A minibinder against a cyanobacterial MpsC domain

A leucine stands out on the helical face of our target, at the spot where a valine, a phenylalanine and a glutamate of the starting binder converge. The target is the Na+-translocating membrane potential-generating system MpsC domain-containing protein from Cyanophyceae, possibly just one domain of it.

The target sequence: MEEKIPTNCTQLEAILAQQIQALYFNQLGHLPEKVVCNVSDQNLTVIVEHPTTPPERILIENRKNDLAQEVSWNLYKAIEPQLKQLIEQVLKVPVVDMLGSSNTDSDRTSIIVVLAAKPV

The starting binder, 94 residues long: DVEIFNDELDLSEALPGEKAKVIAFVERLGKGDYIFLFLVKFEGKISWAAIEYKNGKVKFQSDFKPSKKLKKVFEKQLKKLFKKLLKYVEKKNQ

A model of the two together, with the target as the first chain:
């Protein structure tokens, strides 16, 4: 008989997604449309939908897409330390590595996180 | 063809001893024409400013809107950094 309900990573994913969305707003003054987190084994995938900030939007509207892409990367790097700390706080495991990629054409930031252990 | 520079803005005229970290991005638009974007970190927040330098003319935009005095010092120091970087990139691209 299966009597135990295992700890559900879905709750951690939802909490993390909400807090990452808040982090973007607090740090950059811009609220992304949606954040999706998926934990699989020792890996976390974070998708940030519509992270484009006003300066990036100005550059894109003026056909400065290469510059907008560079700005997008640097904005990500500027929040990356706080993002790492937030992930560690919510998942209760250390972050070993993070690889972020921003695409201003699709208006999306994708982040792959390697964790030291399975969360819960 | 984007160049990236790290520097600081000296805000001492408005806030003694205060500096703001800056990342500047410069893209050449044509001969003698450039667009500059500045990301300015101050008091834990990131603000931006943009300068389009075209035909010797400057167009300035920014979301940095503190007190009137601080805004003036910010703009003064940002224009000093802009002039420094413009001189550098013009010399490099001759």
């Amino acid at each position: 008989m299966e009597e135990k309900i295992p700890t559900n990573c879905t709750q951690l994913e939802a909490i993390l997604a909400q807090q990452i969305q808040a982090l973007y707003f607090n740090q950059l003054g811009h609220l992304p449309e949606k954040v999706v987190c998926n934990v699989s084994d020792q890996n976390l995938t974070v998708i940030v939908e519509h992270p484009t900030t006003p300066p990036e939007r100005i550059l894109i509207e003026n056909r400065k897409n290469d510059l907008a892409q560079e700005v997008s990367w640097n904005l990500y790097k500027a929040i990356e330390p706080q993002l790492k700390q937030l992930i560690e706080q919510v998942l209760k495991v250390p972050v070993v590595d993070m690889l972020g990629s921003s695409n201003t054409d699709s208006d999306r930031t994708s982040i792959i996180v390697v964790l030291a252990a399975k969360p819960v | 063809d984007v160049e990236i520079f790290n520097d600081e803005l000296d805000l001492s005229e408005a806030l003694p001893g205060e500096k703001a970290k800056v990342i500047a991005f410069v893209e050449r638009l044509g001969k003698g024409d450039y667009i500059f974007l500045f990301l300015v970190k101050f008091e834990g927040k990131i603000s931006w400013a943009a300068i389009e330098y075209k035909n010797g003319k400057v167009k300035f935009q920014s979301d940095f809107k503190p007190s009137k005095k601080l805004k003036k010092v910010f703009e003064k120091q940002l224009k000093k950094l802009f002039k420094k970087l413009l001189k550098y990139v013009e010399k490099k691209n001759q």

Every structure and every change in binding here is a computed prediction, and none has been measured. That leucine is the target's Leu67, and the binder meets the surrounding helices mostly with side chains from its beta strands. Substitutions are always in the binder, and each variant is compared with the parent, the best design so far.

We begin with E27K, L37A, P66H and F74L, which rank worse. In the parent, binder Glu27 rests on target Leu67 and binder Leu37 on target Pro55 and Val71, while the other two positions make no lasting contact. The variant has no reliable pose, so we can only suspect the reversed charge or the lost bulk.

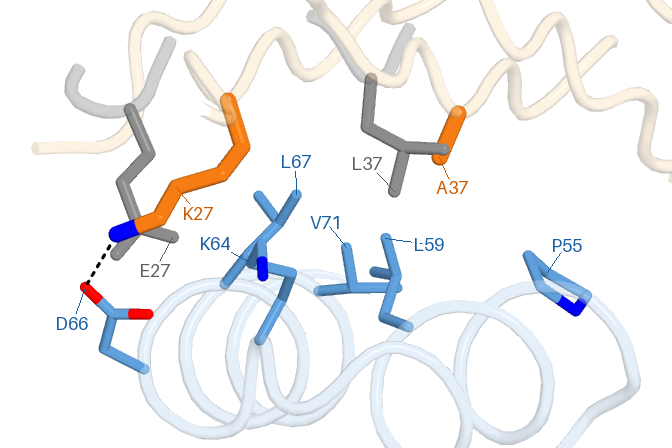
E27K and L37A near target Pro55, Leu67 and Val71, with old side chains gray, new ones orange and target residues blue. Each close-up shows one of several predicted models, with close polar atoms joined by dashes; the text goes by what most predictions agree on, which may be fewer bonds.

With E27R, L29I, I35T and I46L, the modelled interface deteriorates. These strand positions originally meet target Leu67, Lys64, Leu59 and Leu28, respectively. No trustworthy pose emerges, and the blame cannot be divided.

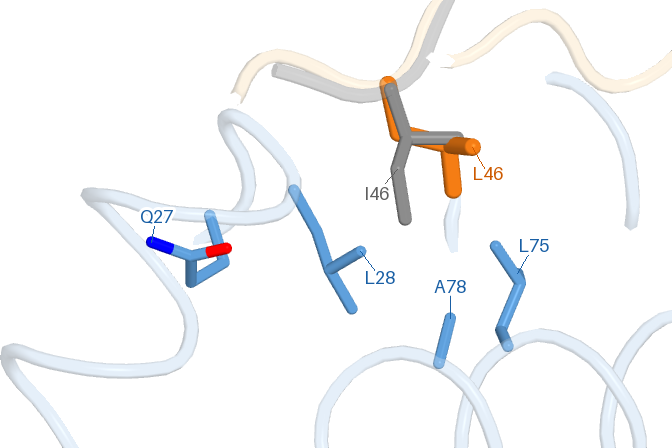
I46L on the parent's pose, near target Gln27, Leu28 and Leu75.

F25E, L29I, I35V and L37Q are predicted to diminish binding. Binder Phe25 normally spreads its ring over target Leu67, Glu70, Val71 and Asn74. The new placement is uncertain, but polar groups at 25 and 37 would plausibly sit badly against Val71.

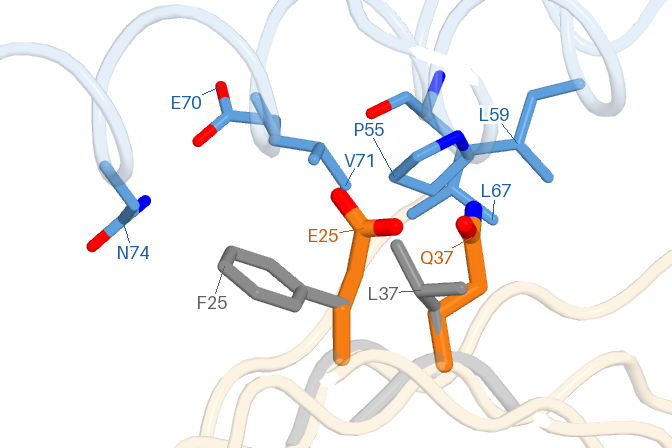
F25E and L37Q on the parent's pose, near target Leu67, Glu70 and Val71.

I4Q, L29Y, L37I and Q61A together rank about level with the parent. Binder Ile37 keeps target Val71 but trades Pro55 for Leu59, and Tyr29 takes over the contact with target Lys64. Positions 4 and 61 contribute little before or after, while binder Trp48 loses target Ile58. Gains and losses may cancel.

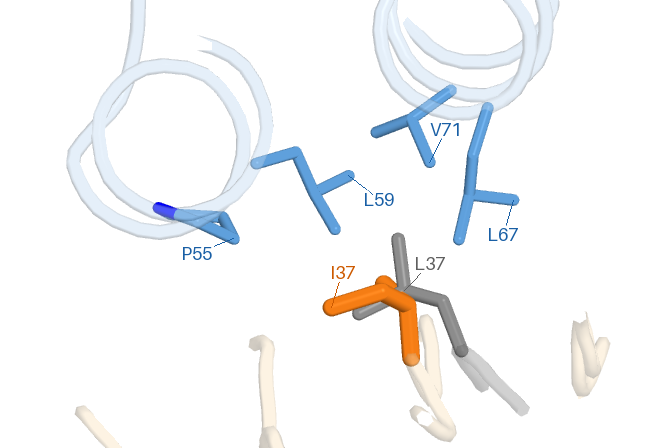
L37I among target Pro55, Leu59 and Val71.

L29A, I35V, K41F and I46L leave predicted binding essentially unchanged. The smaller residues at 29 and 35 give up their packing on target Lys64 and Leu59. Meanwhile, binder Phe41 finds target Leu75 and Ala78, and Leu46 keeps Leu28, adding Leu75 and a backbone hydrogen bond with Gln27. This looks like another even exchange.

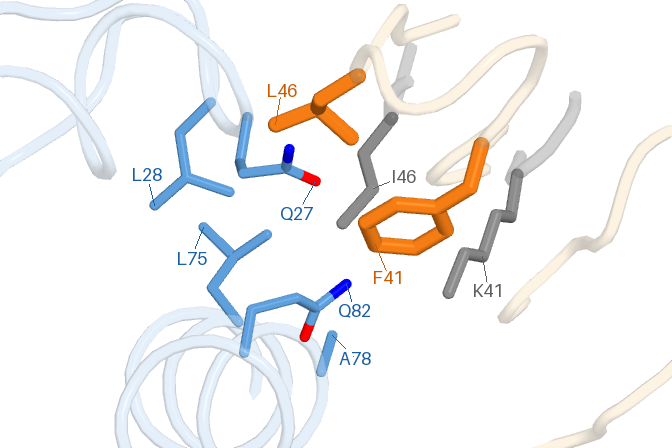
I46L and K41F near target Leu28, Leu75 and Ala78.

E27K, L29A, L39Q and K45R are expected to hurt. Binder Leu39, on the central strand, ordinarily lies against target Val71 and Leu75, an awkward place for an amide. But the pose is unresolved, and the altered charge at 27 is also a suspect.

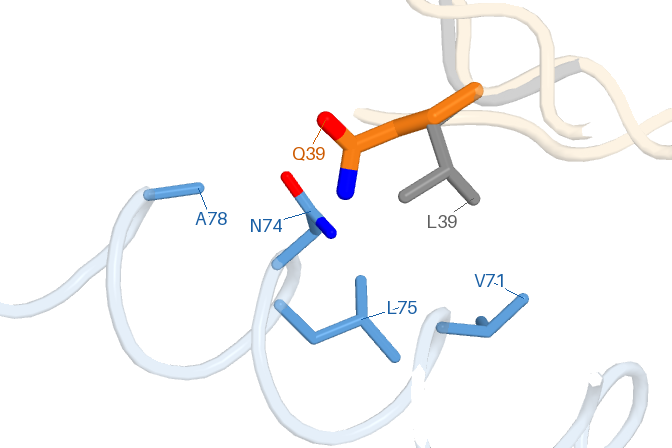
L39Q on the parent's pose, near target Val71 and Leu75.

E27N, on its own, is computed to be unfavorable, with no dependable pose. Asparagine is shorter than glutamate and neutral, so it may lose both the reach to target Leu67 and an attraction to nearby Lys64. Either would also fit the results with lysine and arginine here, if charge is part of the story.

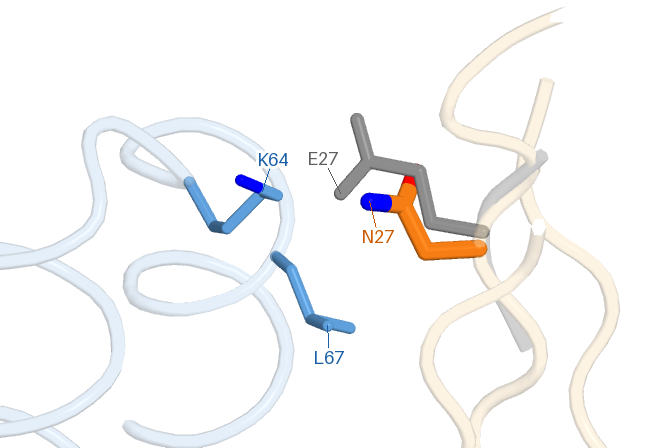
E27N on the parent's pose, beside target Lys64 and Leu67.

For I23V with K41D, the ranking hardly moves. Binder Ile23 only grazes target Asn74, and Lys41 has no stable partner, so there may be little to lose. The variant's pose is uncertain, however, which makes this weak evidence of tolerance.

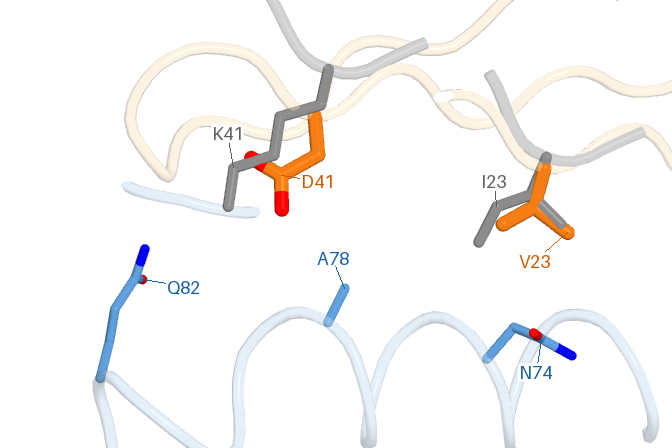
I23V and K41D near target Asn74, Ala78 and Gln82.

I23T, I46Y, W48R and Q61K rank below the parent. On the fourth strand, binder Trp48 covers target Pro55 and Ile58, and Ile46 meets target Leu28. Replacing the broad indole with a charged chain could be costly, though without a settled pose that remains a guess.

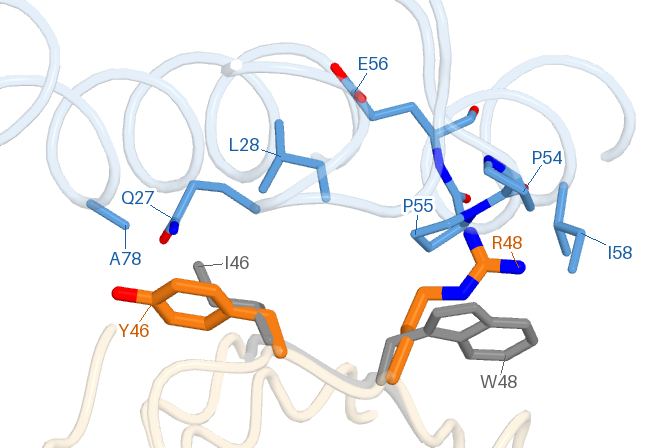
W48R and I46Y on the parent's pose, near target Leu28, Pro55 and Ile58.

The pair F25Y and L37G is predicted to weaken binding, and no convincing pose results. Both original residues touch target Val71. Glycine removes a side chain and tends to destabilize a strand, while tyrosine adds a hydroxyl that may lack a partner.

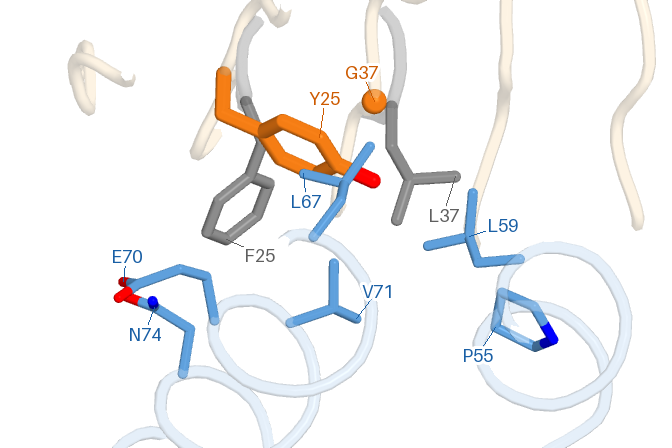
F25Y and L37G on the parent's pose, near target Pro55, Leu67 and Val71.

L37D alone makes the modelled interface deteriorate. The pose is again unreliable, but now the position is isolated. Where leucine faces target Pro55 and Val71, aspartate would bury a charge, so we infer that this spot needs hydrocarbon.

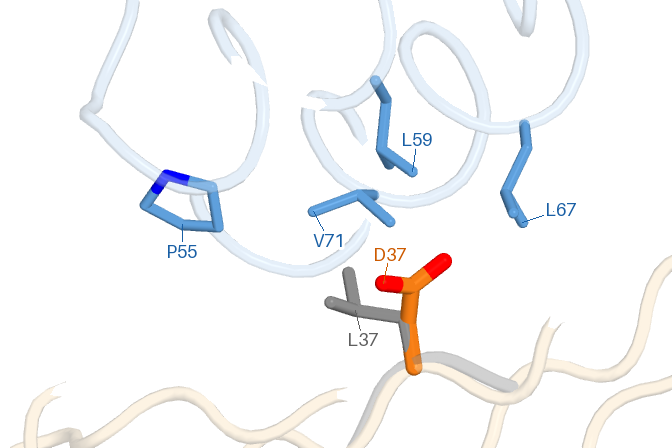
L37D on the parent's pose, facing target Pro55, Leu59 and Val71.

E27K with L37A ranks worse, with no secure placement. This is our opening variant without P66H and F74L, so disturbing the residues that face target Leu67, Pro55 and Val71 is enough to lower the prediction.

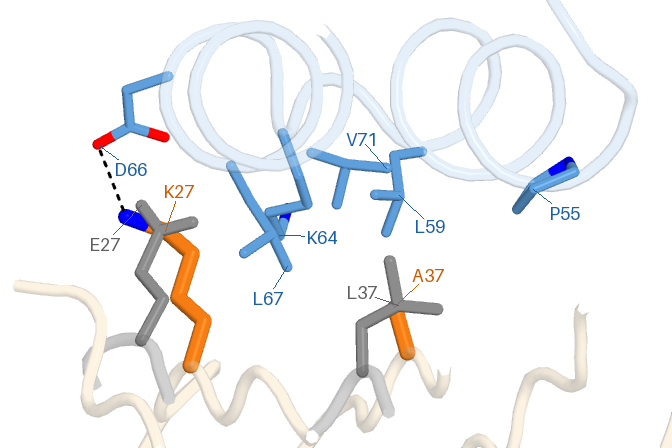
E27K and L37A near target Lys64, Leu67 and Val71.

F25A and L37A together are expected to hurt. No firm pose is found, but two methyl groups can hardly replace the ring and branched chain that cover target Val71 and its neighbors.

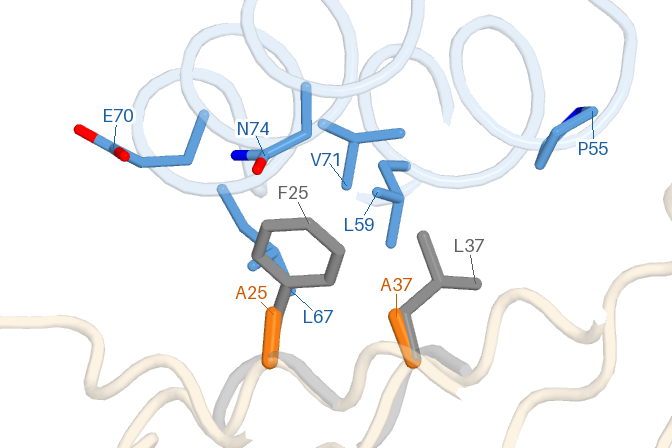
F25A and L37A on the parent's pose, near target Pro55, Leu67 and Val71.

K65R is predicted to boost binding. Lysine in this binder loop has no persistent contact, whereas arginine hydrogen-bonds to the backbone of target Asn26 and Gln27 and lies against Gly29. Its guanidinium, rich in donors, probably suits the exposed carbonyls where that helix ends. Binder Lys41 and Lys45 also gain hydrogen bonds to the backbone of target Ala78 and Asn26, respectively. This variant becomes the parent.

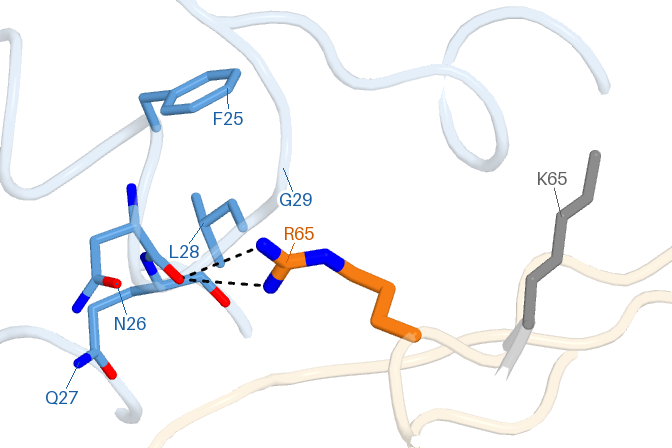
K65R, with the old binder laid onto the new pose, beside target Asn26, Gln27 and Gly29.

E27R with I35V ranks far worse, and the pose becomes uncertain. Arginine would bring positive charge close to target Lys64, and valine shortens the side chain that meets target Leu59. I35V has appeared in a neutral variant, which casts more suspicion on E27R without proving the case.

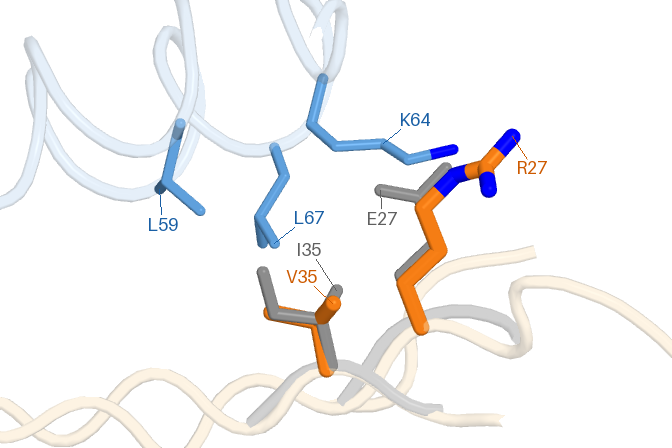
E27R and I35V on the parent's pose, near target Leu59, Lys64 and Leu67.

With I23K and L37I, the modelled interface improves greatly. Binder Lys23 turns a glancing contact with target Asn74 into a hydrogen bond, and Ile37 adds target Leu59 while keeping Pro55 and Val71. Binder Ile35 and Glu52 now engage target Asn62, and Ala50 meets Ile58, although binder Glu27 leaves Leu67 and Lys41 loses its bond to Ala78. L37I was previously part of a neutral variant, so we cannot credit it alone. Both substitutions pass into the new parent.

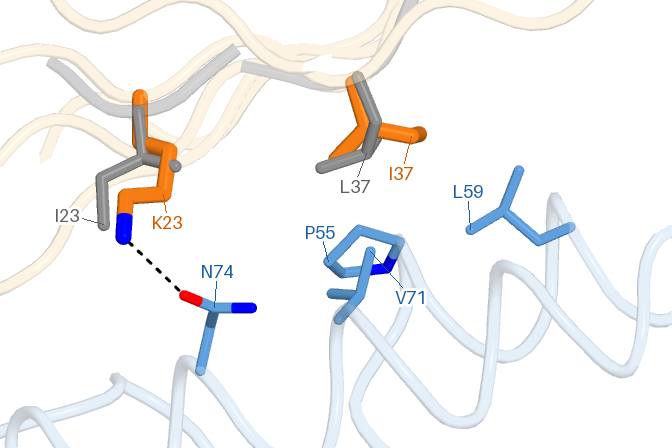
L37I and I23K near target Pro55, Leu59, Val71 and Asn74.

K23M is computed to be strongly unfavorable. Methionine still lies against target Asn74 but cannot donate the hydrogen bond, and binder Ile35, Ala50 and Gln61 lose their packing around target Asn62 and Ile58. Lysine's charged tip may help set how the whole sheet sits.

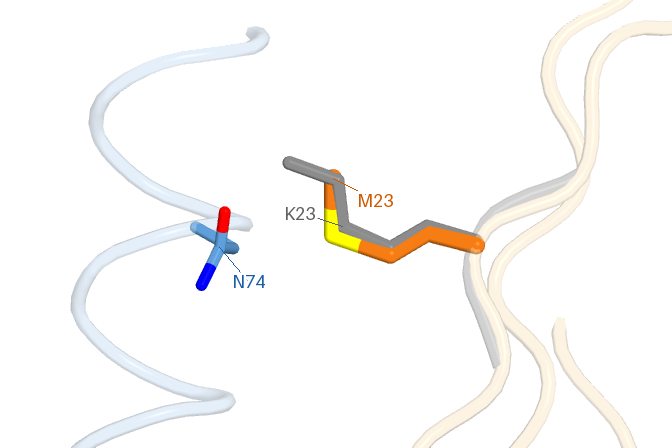
K23M beside target Asn74.

V2G, D7F, V26I and D63F rank better and are all kept. Binder Phe63, on the fifth strand, covers target Gln27, Leu28 and Gly29, where aspartate made no regular contact. Phe7 stays clear of the target, Gly2 and Ile26 merely brush Leu67, and binder Ile4 and Glu27 now pack against it. The new aromatic contact is a plausible cause, though not an isolated one.

There are losses too: binder Glu27's salt bridge with target Lys64, binder Gly44's backbone bond to target Gln27, and binder Lys23's hydrogen bond to target Asn74, which gives way to packing. So those particular bonds cannot fully explain the preferences at 23 and 27.

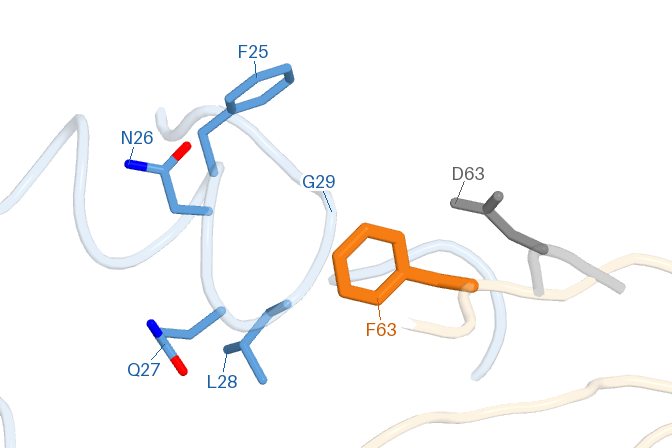
D63F beside target Gln27, Leu28 and Gly29.

This variant is the best overall, ranking far better than the start, with a confidently predicted interface. It carries V2G, D7F, I23K, V26I, L37I, D63F and K65R.

The final sequence: DGEIFNFELDLSEALPGEKAKVKAFIERLGKGDYIFIFLVKFEGKISWAAIEYKNGKVKFQSFFRPSKKLKKVFEKQLKKLFKKLLKYVEKKNQ

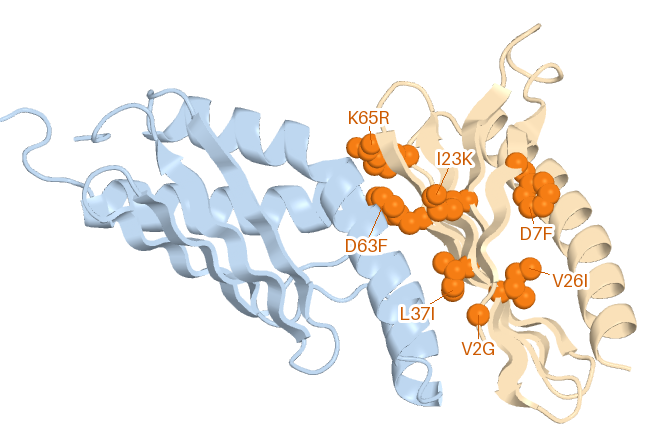
The final complex, with the target pale blue, the binder pale orange and side chains that differ from the start as orange spheres.

What does this target want? The predictions favor a nonpolar sheet face over its Pro55, Leu59, Leu67, Val71 and Leu75, supplied by binder Phe25, Ile35, Ile37, Leu39 and Trp48. At the rim, they favor binder Glu27 near target Lys64 and Leu67, Lys23 beside target Asn74, and Arg65 at the helix end around target Gln27, possibly helped by an aromatic ring at binder position 63.

They disfavor aspartate at binder position 37, asparagine at 27 and methionine in place of Lys23. Less certainly, because those substitutions come in groups, they argue against positive charge at 27 and against shrinking the central hydrophobic side chains or making them polar.